# Reading a minibinder interface on an ABC transporter permease

The target is a protein from Alphaproteobacteria annotated as an ABC transporter permease, and the sequence used here may be just one domain of it. The site in question spans strands, loops and neighboring helices, with a mix of hydrophobic and charged side chains.

Target sequence: MTRSIYKVDPEQDFAFAVEFMEKPVGHHSAGLQRLLNLFRGEPLEGKYVLVCVKPHREWRLARLTGVRGKPVELVGDIRFTDLETAERAVFRLRWKEHTGQDLAIQ

Starting binder, a helical miniprotein of 64 residues: MSPEEQRLFDRVIAAVERQMGREVTEQEKEELAQIFLALVHDQGAPSEALVEFHARKLIEYFLQ

Every structure and every gain or loss in binding described here comes from computation, not from experiment. Each variant is compared with the baseline, the best design up to that point, and its edits carry forward only if it ranks higher. Edited residues always belong to the binder.

## 1. His41 to Ile and Gln43 to Met

What happens when two polar residues in the binder's second helix become hydrophobic?

Result: Predicted affinity increases, and this variant becomes the baseline. The model cannot place the starting design reliably, but now Ile41 rests against the target's strand residues Leu50 and Val51, while the backbone of Met43 hydrogen-bonds to target Arg40. A nonpolar side chain plausibly suits that strand, although neither edit can be credited alone.

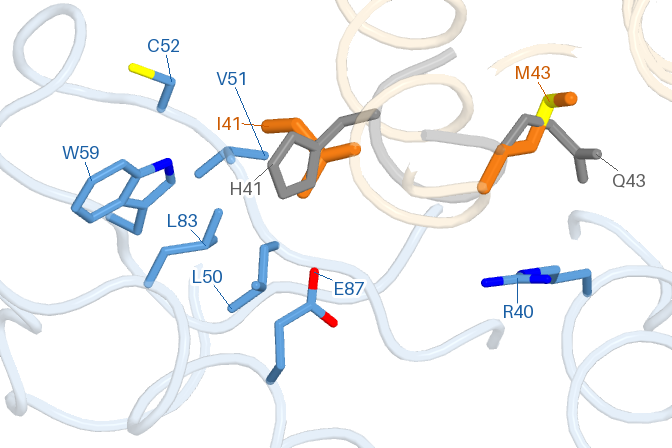
His41 to Ile and Gln43 to Met, with old side chains in gray, new ones in orange and target residues, including Arg40, Leu50 and Val51, in blue. Dashes in these pictures mark polar contacts in a single prediction; the text goes by what most predictions agree on, which may be fewer bonds.

## 2. Phe62 to Leu

How does a smaller, nonaromatic side chain fare at the end of the third helix?

Result: Predicted affinity decreases. Phe62 lies against target Arg68 and hydrogen-bonds to it through the binder backbone, whereas the leucine variant has no dependable placement. Aromatic rings pair well with arginine, which may matter in this particular baseline.

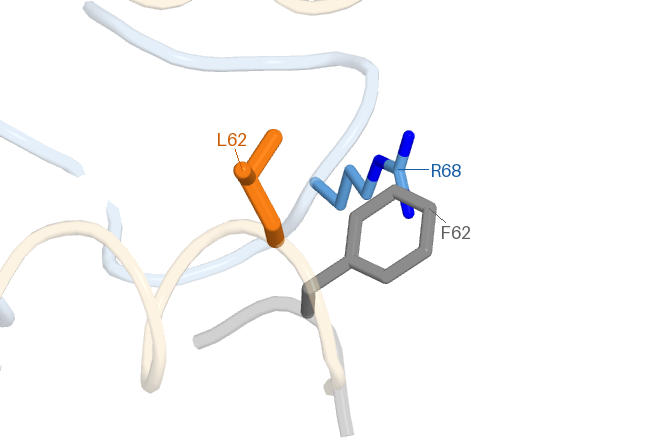
Phe62 to Leu beside target Arg68.

## 3. Ile41 to Leu

Does it matter where this second-helix side chain branches?

Result: Predicted affinity is essentially unchanged, so Ile41 stays. Isoleucine touches target Leu50 and Val51, and leucine keeps only Leu50. Hydrophobic character seems to count for more here than exact shape.

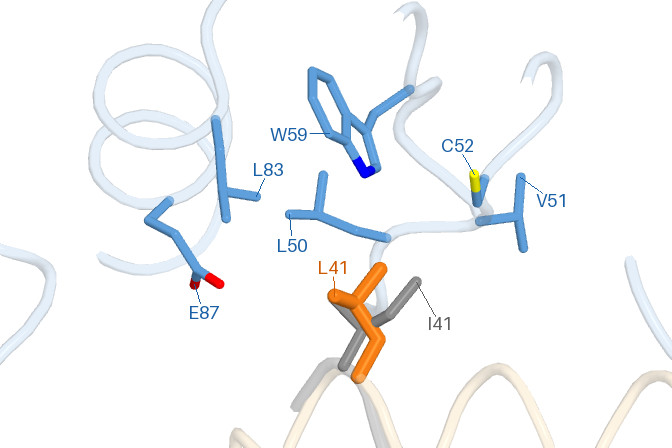
Ile41 to Leu near target Leu50, Val51 and Cys52.

## 4. Phe62 to Lys

What does a positive charge do at the end of the third helix?

Result: The variant is less likely to bind, by the model. The arrangement with Phe62 against target Arg68 gives way to an uncertain one. Lysine would bring a like charge close to that arginine, so repulsion may contribute.

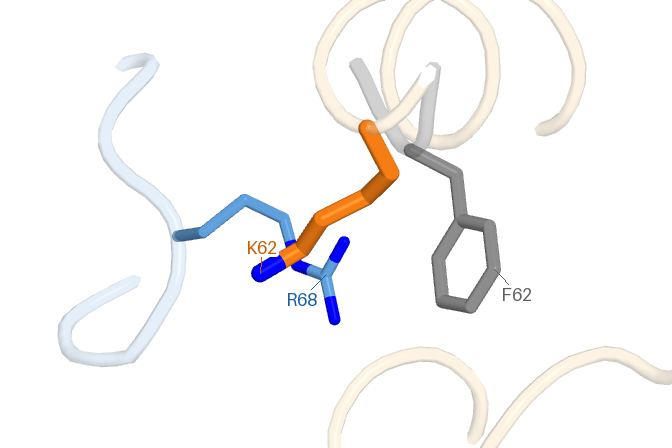
Phe62 to Lys, overlaid on the baseline's pose beside target Arg68.

## 5. Leu39 to Ile and Phe53 to Asp

What comes of reshaping a second-helix side chain while making a third-helix one acidic?

Result: Predicted affinity falls. In the baseline, Leu39 touches target Leu44 and Phe53 covers target Gly41, but the variant cannot be placed with confidence. Either the new branching or the swap of a ring for a charge could be responsible.

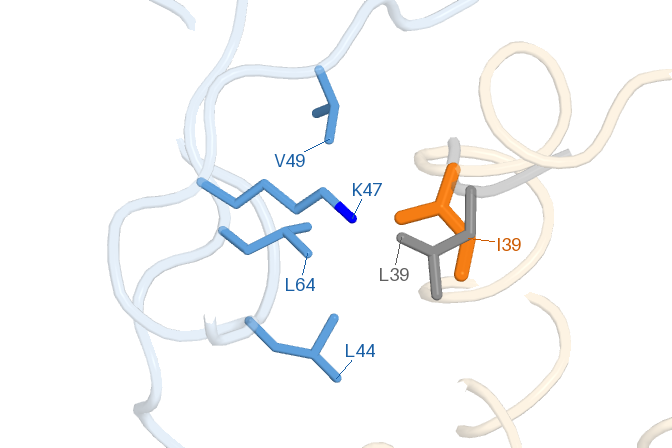
Leu39 to Ile among target Leu44, Lys47, Val49 and Leu64.

## 6. Leu58 to Met

How does the third helix respond to a more flexible hydrophobic residue?

Result: Predicted affinity holds about level, and Leu58 is kept. Either side chain only grazes target Leu44, so there is probably little interface to gain or lose.

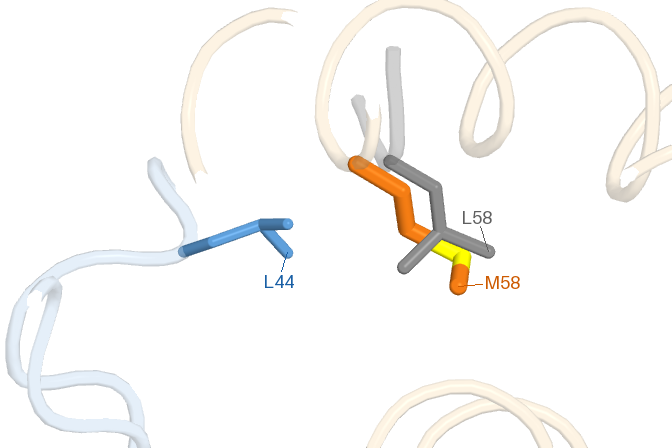
Leu58 to Met near target Leu44.

## 7. Ile35 to Thr

What if this second-helix residue becomes smaller and more polar?

Result: Predicted affinity decreases sharply. Ile35 sits against target Pro71, and with threonine the model finds no convincing complex. Threonine has similar branching but less carbon surface and a hydroxyl, likely a poor match for proline's nonpolar ring.

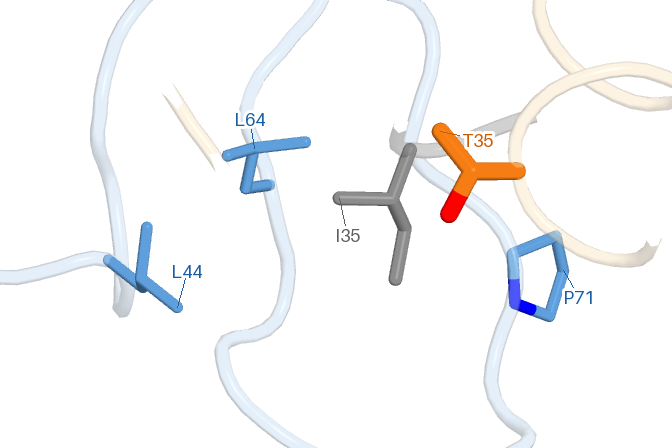
Ile35 to Thr with target Leu44, Leu64 and Pro71.

## 8. Leu39 to Tyr

What does a large aromatic side chain do at this second-helix position?

Result: By the model, the variant is much less likely to bind. Leu39 nestles against target Leu44, while the tyrosine variant has no settled position on the target. The ring may be too bulky for the space between the proteins.

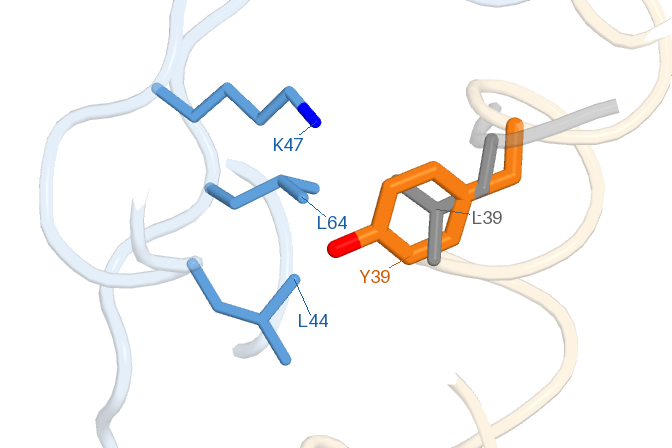
Leu39 to Tyr, overlaid on the baseline's pose with target Leu44, Lys47 and Leu64.

## 9. Glu31 to Asn

What follows when a second-helix acid becomes a shorter, neutral amide?

Result: There is a large decrease in predicted affinity. Glu31 forms a salt bridge with target Arg68, hydrogen-bonds to the backbone of Gly69 and leans on Arg68 and Pro71. With asparagine, the binder's placement becomes unreliable, probably because the side chain lacks the charge and reach to engage this loop.

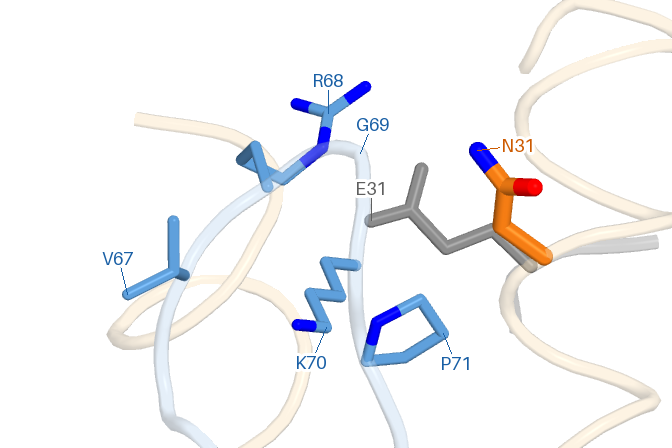
Glu31 to Asn, superimposed on the baseline's pose by target Arg68, Gly69 and Pro71.

## 10. Ile41 to Arg

How does a long, charged side chain compare with isoleucine in the second helix?

Result: Predicted affinity drops steeply. Ile41 meets target Leu50 and Val51, but no trustworthy complex emerges with arginine. Since leucine is tolerated, the likely problem is the cost of burying a charge against a hydrophobic patch.

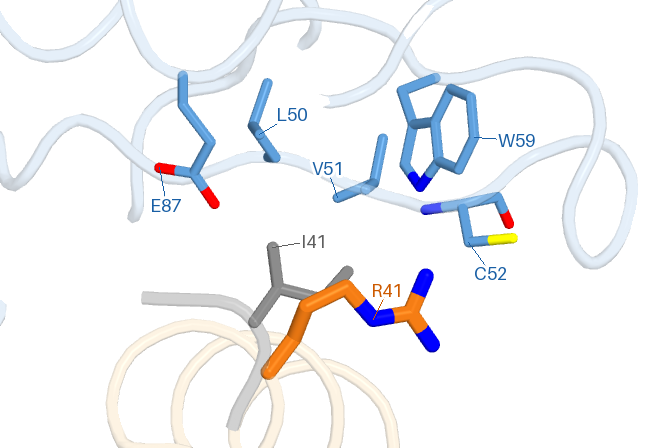
Ile41 to Arg near target Leu50, Val51, Trp59 and Glu87.

## 11. Glu52 to Pro

What is the effect of a proline in the third helix?

Result: Predicted affinity increases greatly, and Pro52 joins the baseline. Neither residue makes a lasting contact with the target, so the interface changes lie elsewhere. Binder Ile35 now reaches target Leu44 and Leu64, and Ile41 reaches target Cys52. Meanwhile, Glu31 loses its salt bridge to target Arg68, and Leu39 leaves target Leu44.

Proline restricts the backbone and may alter how the helices sit together, favoring this hydrophobic packing. That is an inference, since the contacts at position 52 explain nothing themselves.

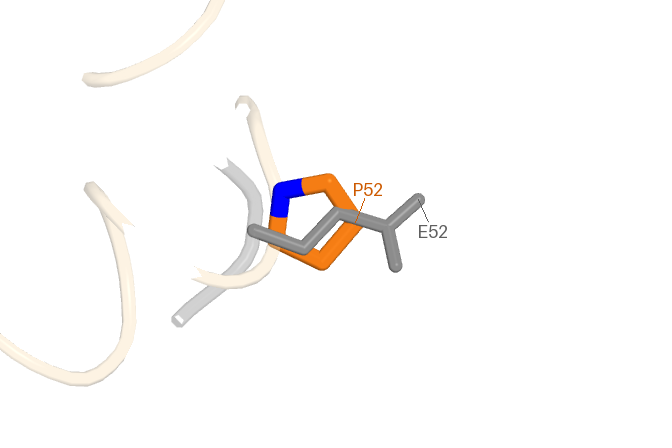
Glu52 to Pro, with no target residue close enough to draw.

## 12. Glu60 to Gln

Does the charge on this third-helix residue matter?

Result: Predicted affinity barely moves, and Glu60 remains. Glutamine keeps the packing against target Leu44 and the hydrogen bond to its backbone, suggesting that the charge is dispensable. Binder Tyr61 loses its packing with target Leu44 and Gly66 and its hydrogen bond to Val67, at no evident net cost.

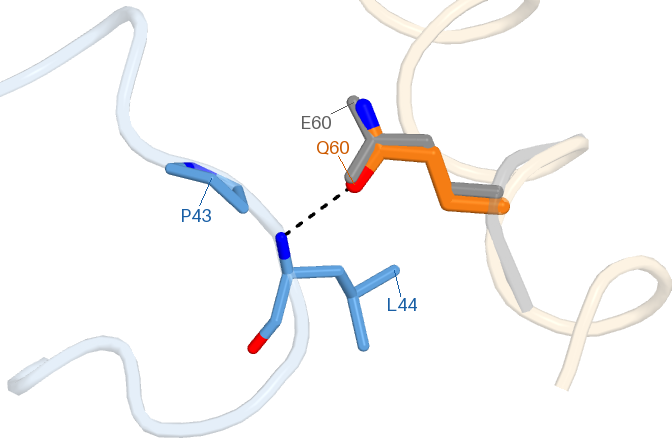
Glu60 to Gln beside target Pro43 and Leu44.

## 13. Glu60 to Ala and Gln64 to Arg

What happens when that same side chain is trimmed and the binder's terminal residue becomes basic?

Result: The pair lowers predicted affinity. Ala60 gives up the hydrogen bond and packing with target Leu44. Arg64 forms a salt bridge with target Glu45, which Gln64 only brushes, and binder Leu39 regains target Leu44. A salt bridge at a chain end may not repay the loss at position 60, but the edits are not tested separately.

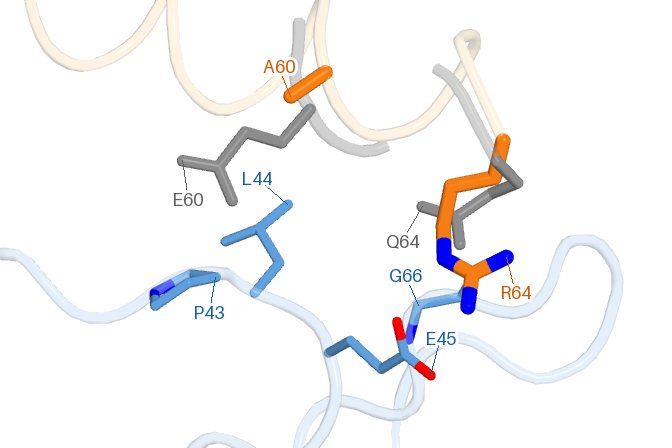
Glu60 to Ala and Gln64 to Arg with target Pro43, Leu44, Glu45 and Gly66.

## 14. Tyr61 to Thr

What if this third-helix residue keeps a hydroxyl but has no ring?

Result: Binding becomes far less likely, by the model. Tyr61 spreads across target Leu44, Gly66, Val67, Arg68 and Pro71, and hydrogen-bonds to the backbone of Val67. The threonine variant has no clear binding position, presumably because so short a side chain cannot span that surface.

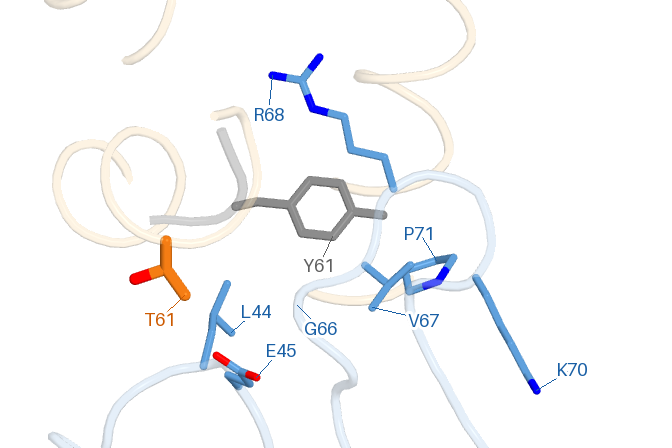
Tyr61 to Thr, overlaid on the baseline's pose with target Leu44, Gly66, Val67, Arg68 and Pro71.

## 15. Lys57 to His and Tyr61 to Trp

How do two new ring side chains fare in the third helix?

Result: Predicted affinity decreases by a wide margin. His57 still touches target Leu44 but lacks lysine's hydrogen bonds to the backbone of Gly41 and Glu42. Trp61 keeps most of tyrosine's packing, yet loses target Leu44 and the hydrogen bond to Val67.

Elsewhere, binder Leu39 shifts from target Lys47 to Leu44, while Ile35 loses its packing and Glu60 its hydrogen bond with that leucine. The missing hydrogen bonds are a plausible cause, though the blame cannot be divided between the edits.

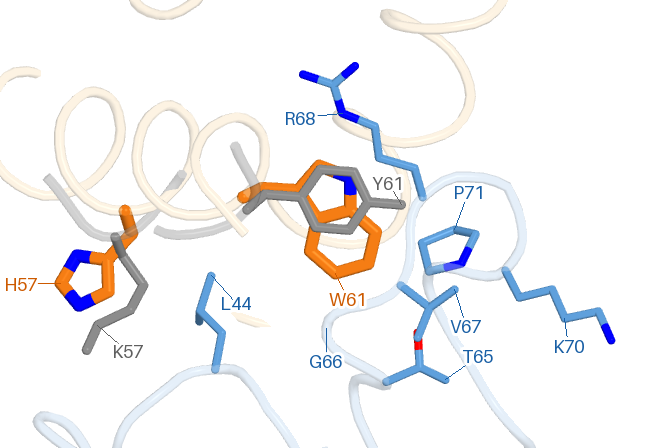
Lys57 to His and Tyr61 to Trp among target Leu44, Gly66, Val67, Arg68 and Pro71.

## 16. Phe62 to Leu

How does leucine at the end of the third helix compare with the current baseline?

Result: Predicted affinity increases, and Leu62 is carried forward. Phenylalanine's packing against target Arg68 is replaced by a hydrogen bond from the binder backbone. Glu31 recovers its salt bridge to that arginine, and Tyr61 gains a hydrogen bond to the backbone of target Gly69. In exchange, Ile35 parts from target Leu64, and Tyr61 from target Leu44.

The same edit is unfavorable in variant 2, and the two backgrounds differ only at position 52. With Pro52 present, the smaller side chain may let the binder settle better against the loop.

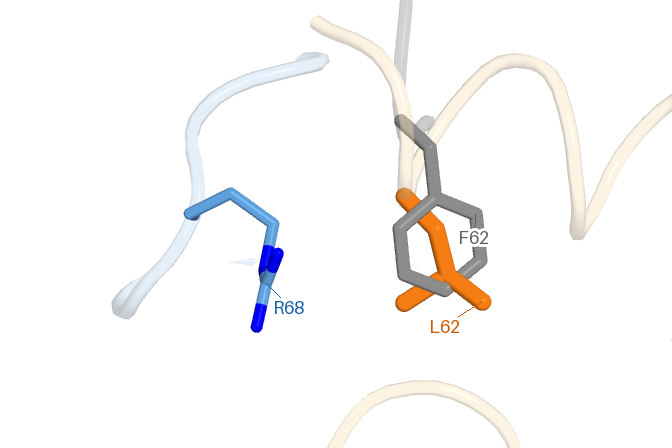
Phe62 to Leu next to target Arg68.

## 17. Ile41 to Leu

What does this second-helix swap do with Pro52 and Leu62 in place?

Result: Predicted affinity again stays about the same, so Ile41 is retained. Leucine contacts target Leu50 and Val51 but misses Cys52, and binder Asp42 loses its salt bridge with target Lys47. Covering the hydrophobic strand appears to be the main requirement.

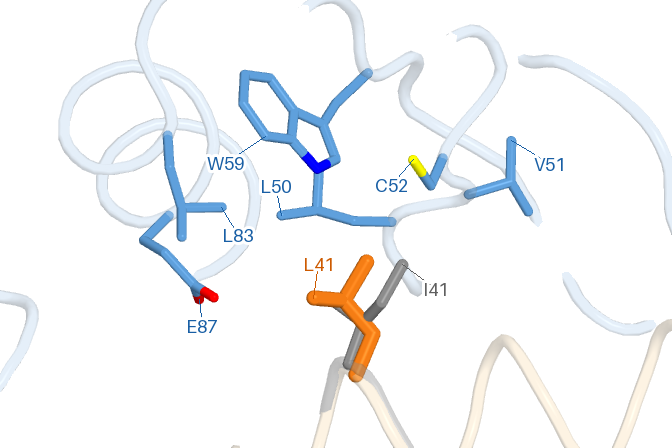
Ile41 to Leu alongside target Leu50, Val51, Cys52 and Trp59.

## 18. Ala38 to Val and Lys57 to Ile

What comes of adding branched hydrophobic residues to the second and third helices?

Result: The variant is far less likely to bind, by the model, which can no longer place it reliably. In the baseline, Ala38 fits against target Val49, while Lys57 touches target Leu44 and hydrogen-bonds to the backbone of Gly41 and Glu42. Valine may crowd the strand, and isoleucine's side chain cannot donate hydrogen bonds, so either edit or both could explain the loss.

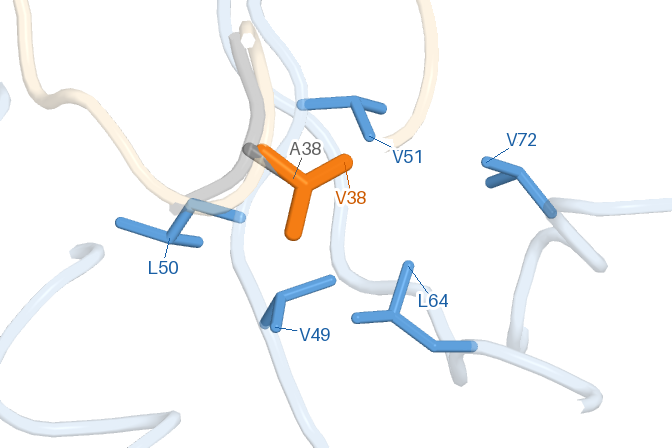
Ala38 to Val, superimposed on the baseline's pose near target Val49, Val51, Leu64 and Val72.

## The best design

Variant 16 is the best design overall, with a predicted affinity far above the start's and a confidently modelled interface. It carries His41 to Ile, Gln43 to Met, Glu52 to Pro and Phe62 to Leu.

Final sequence: MSPEEQRLFDRVIAAVERQMGREVTEQEKEELAQIFLALVIDMGAPSEALVPFHARKLIEYLLQ

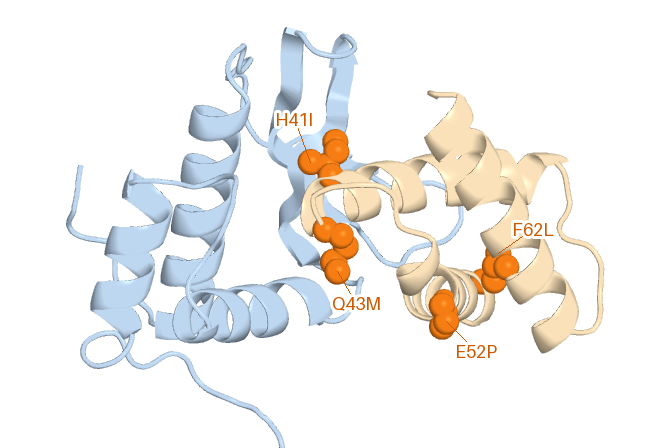
The whole final complex, with the target in pale blue, the binder in pale orange and side chains that differ from the start as orange spheres.

## What this target wants from a binder

The predictions favor a hydrophobic face on the binder's second helix. Position 41 takes isoleucine or leucine against target Leu50 and Val51, and Ile35 covers target Leu44 and Pro71. Leu39 and the small Ala38 lie between them, although the preference for alanine rests on a paired edit. Acids border this face, with Glu28 and Glu31 pairing with target Arg68, and Asp42 with target Lys47 and Arg94.

On the third helix, the model favors side chains that hydrogen-bond to the target's backbone: Lys57 to Gly41 and Glu42, glutamate or glutamine at 60 to Leu44, and Tyr61 to Val67 and Gly69 in the loop it also lies across. Proline is favored at 52 despite having no steady target contact, and leucine beats phenylalanine at 62 only in the background containing that proline.

The predictions argue against arginine at 41, a small polar residue at 35, a bulky ring at 39, a short neutral residue at 31 and lysine at 62. They also disfavor removing the ring at 61, and edit combinations that give up the hydrogen bonds made by positions 57 and 60.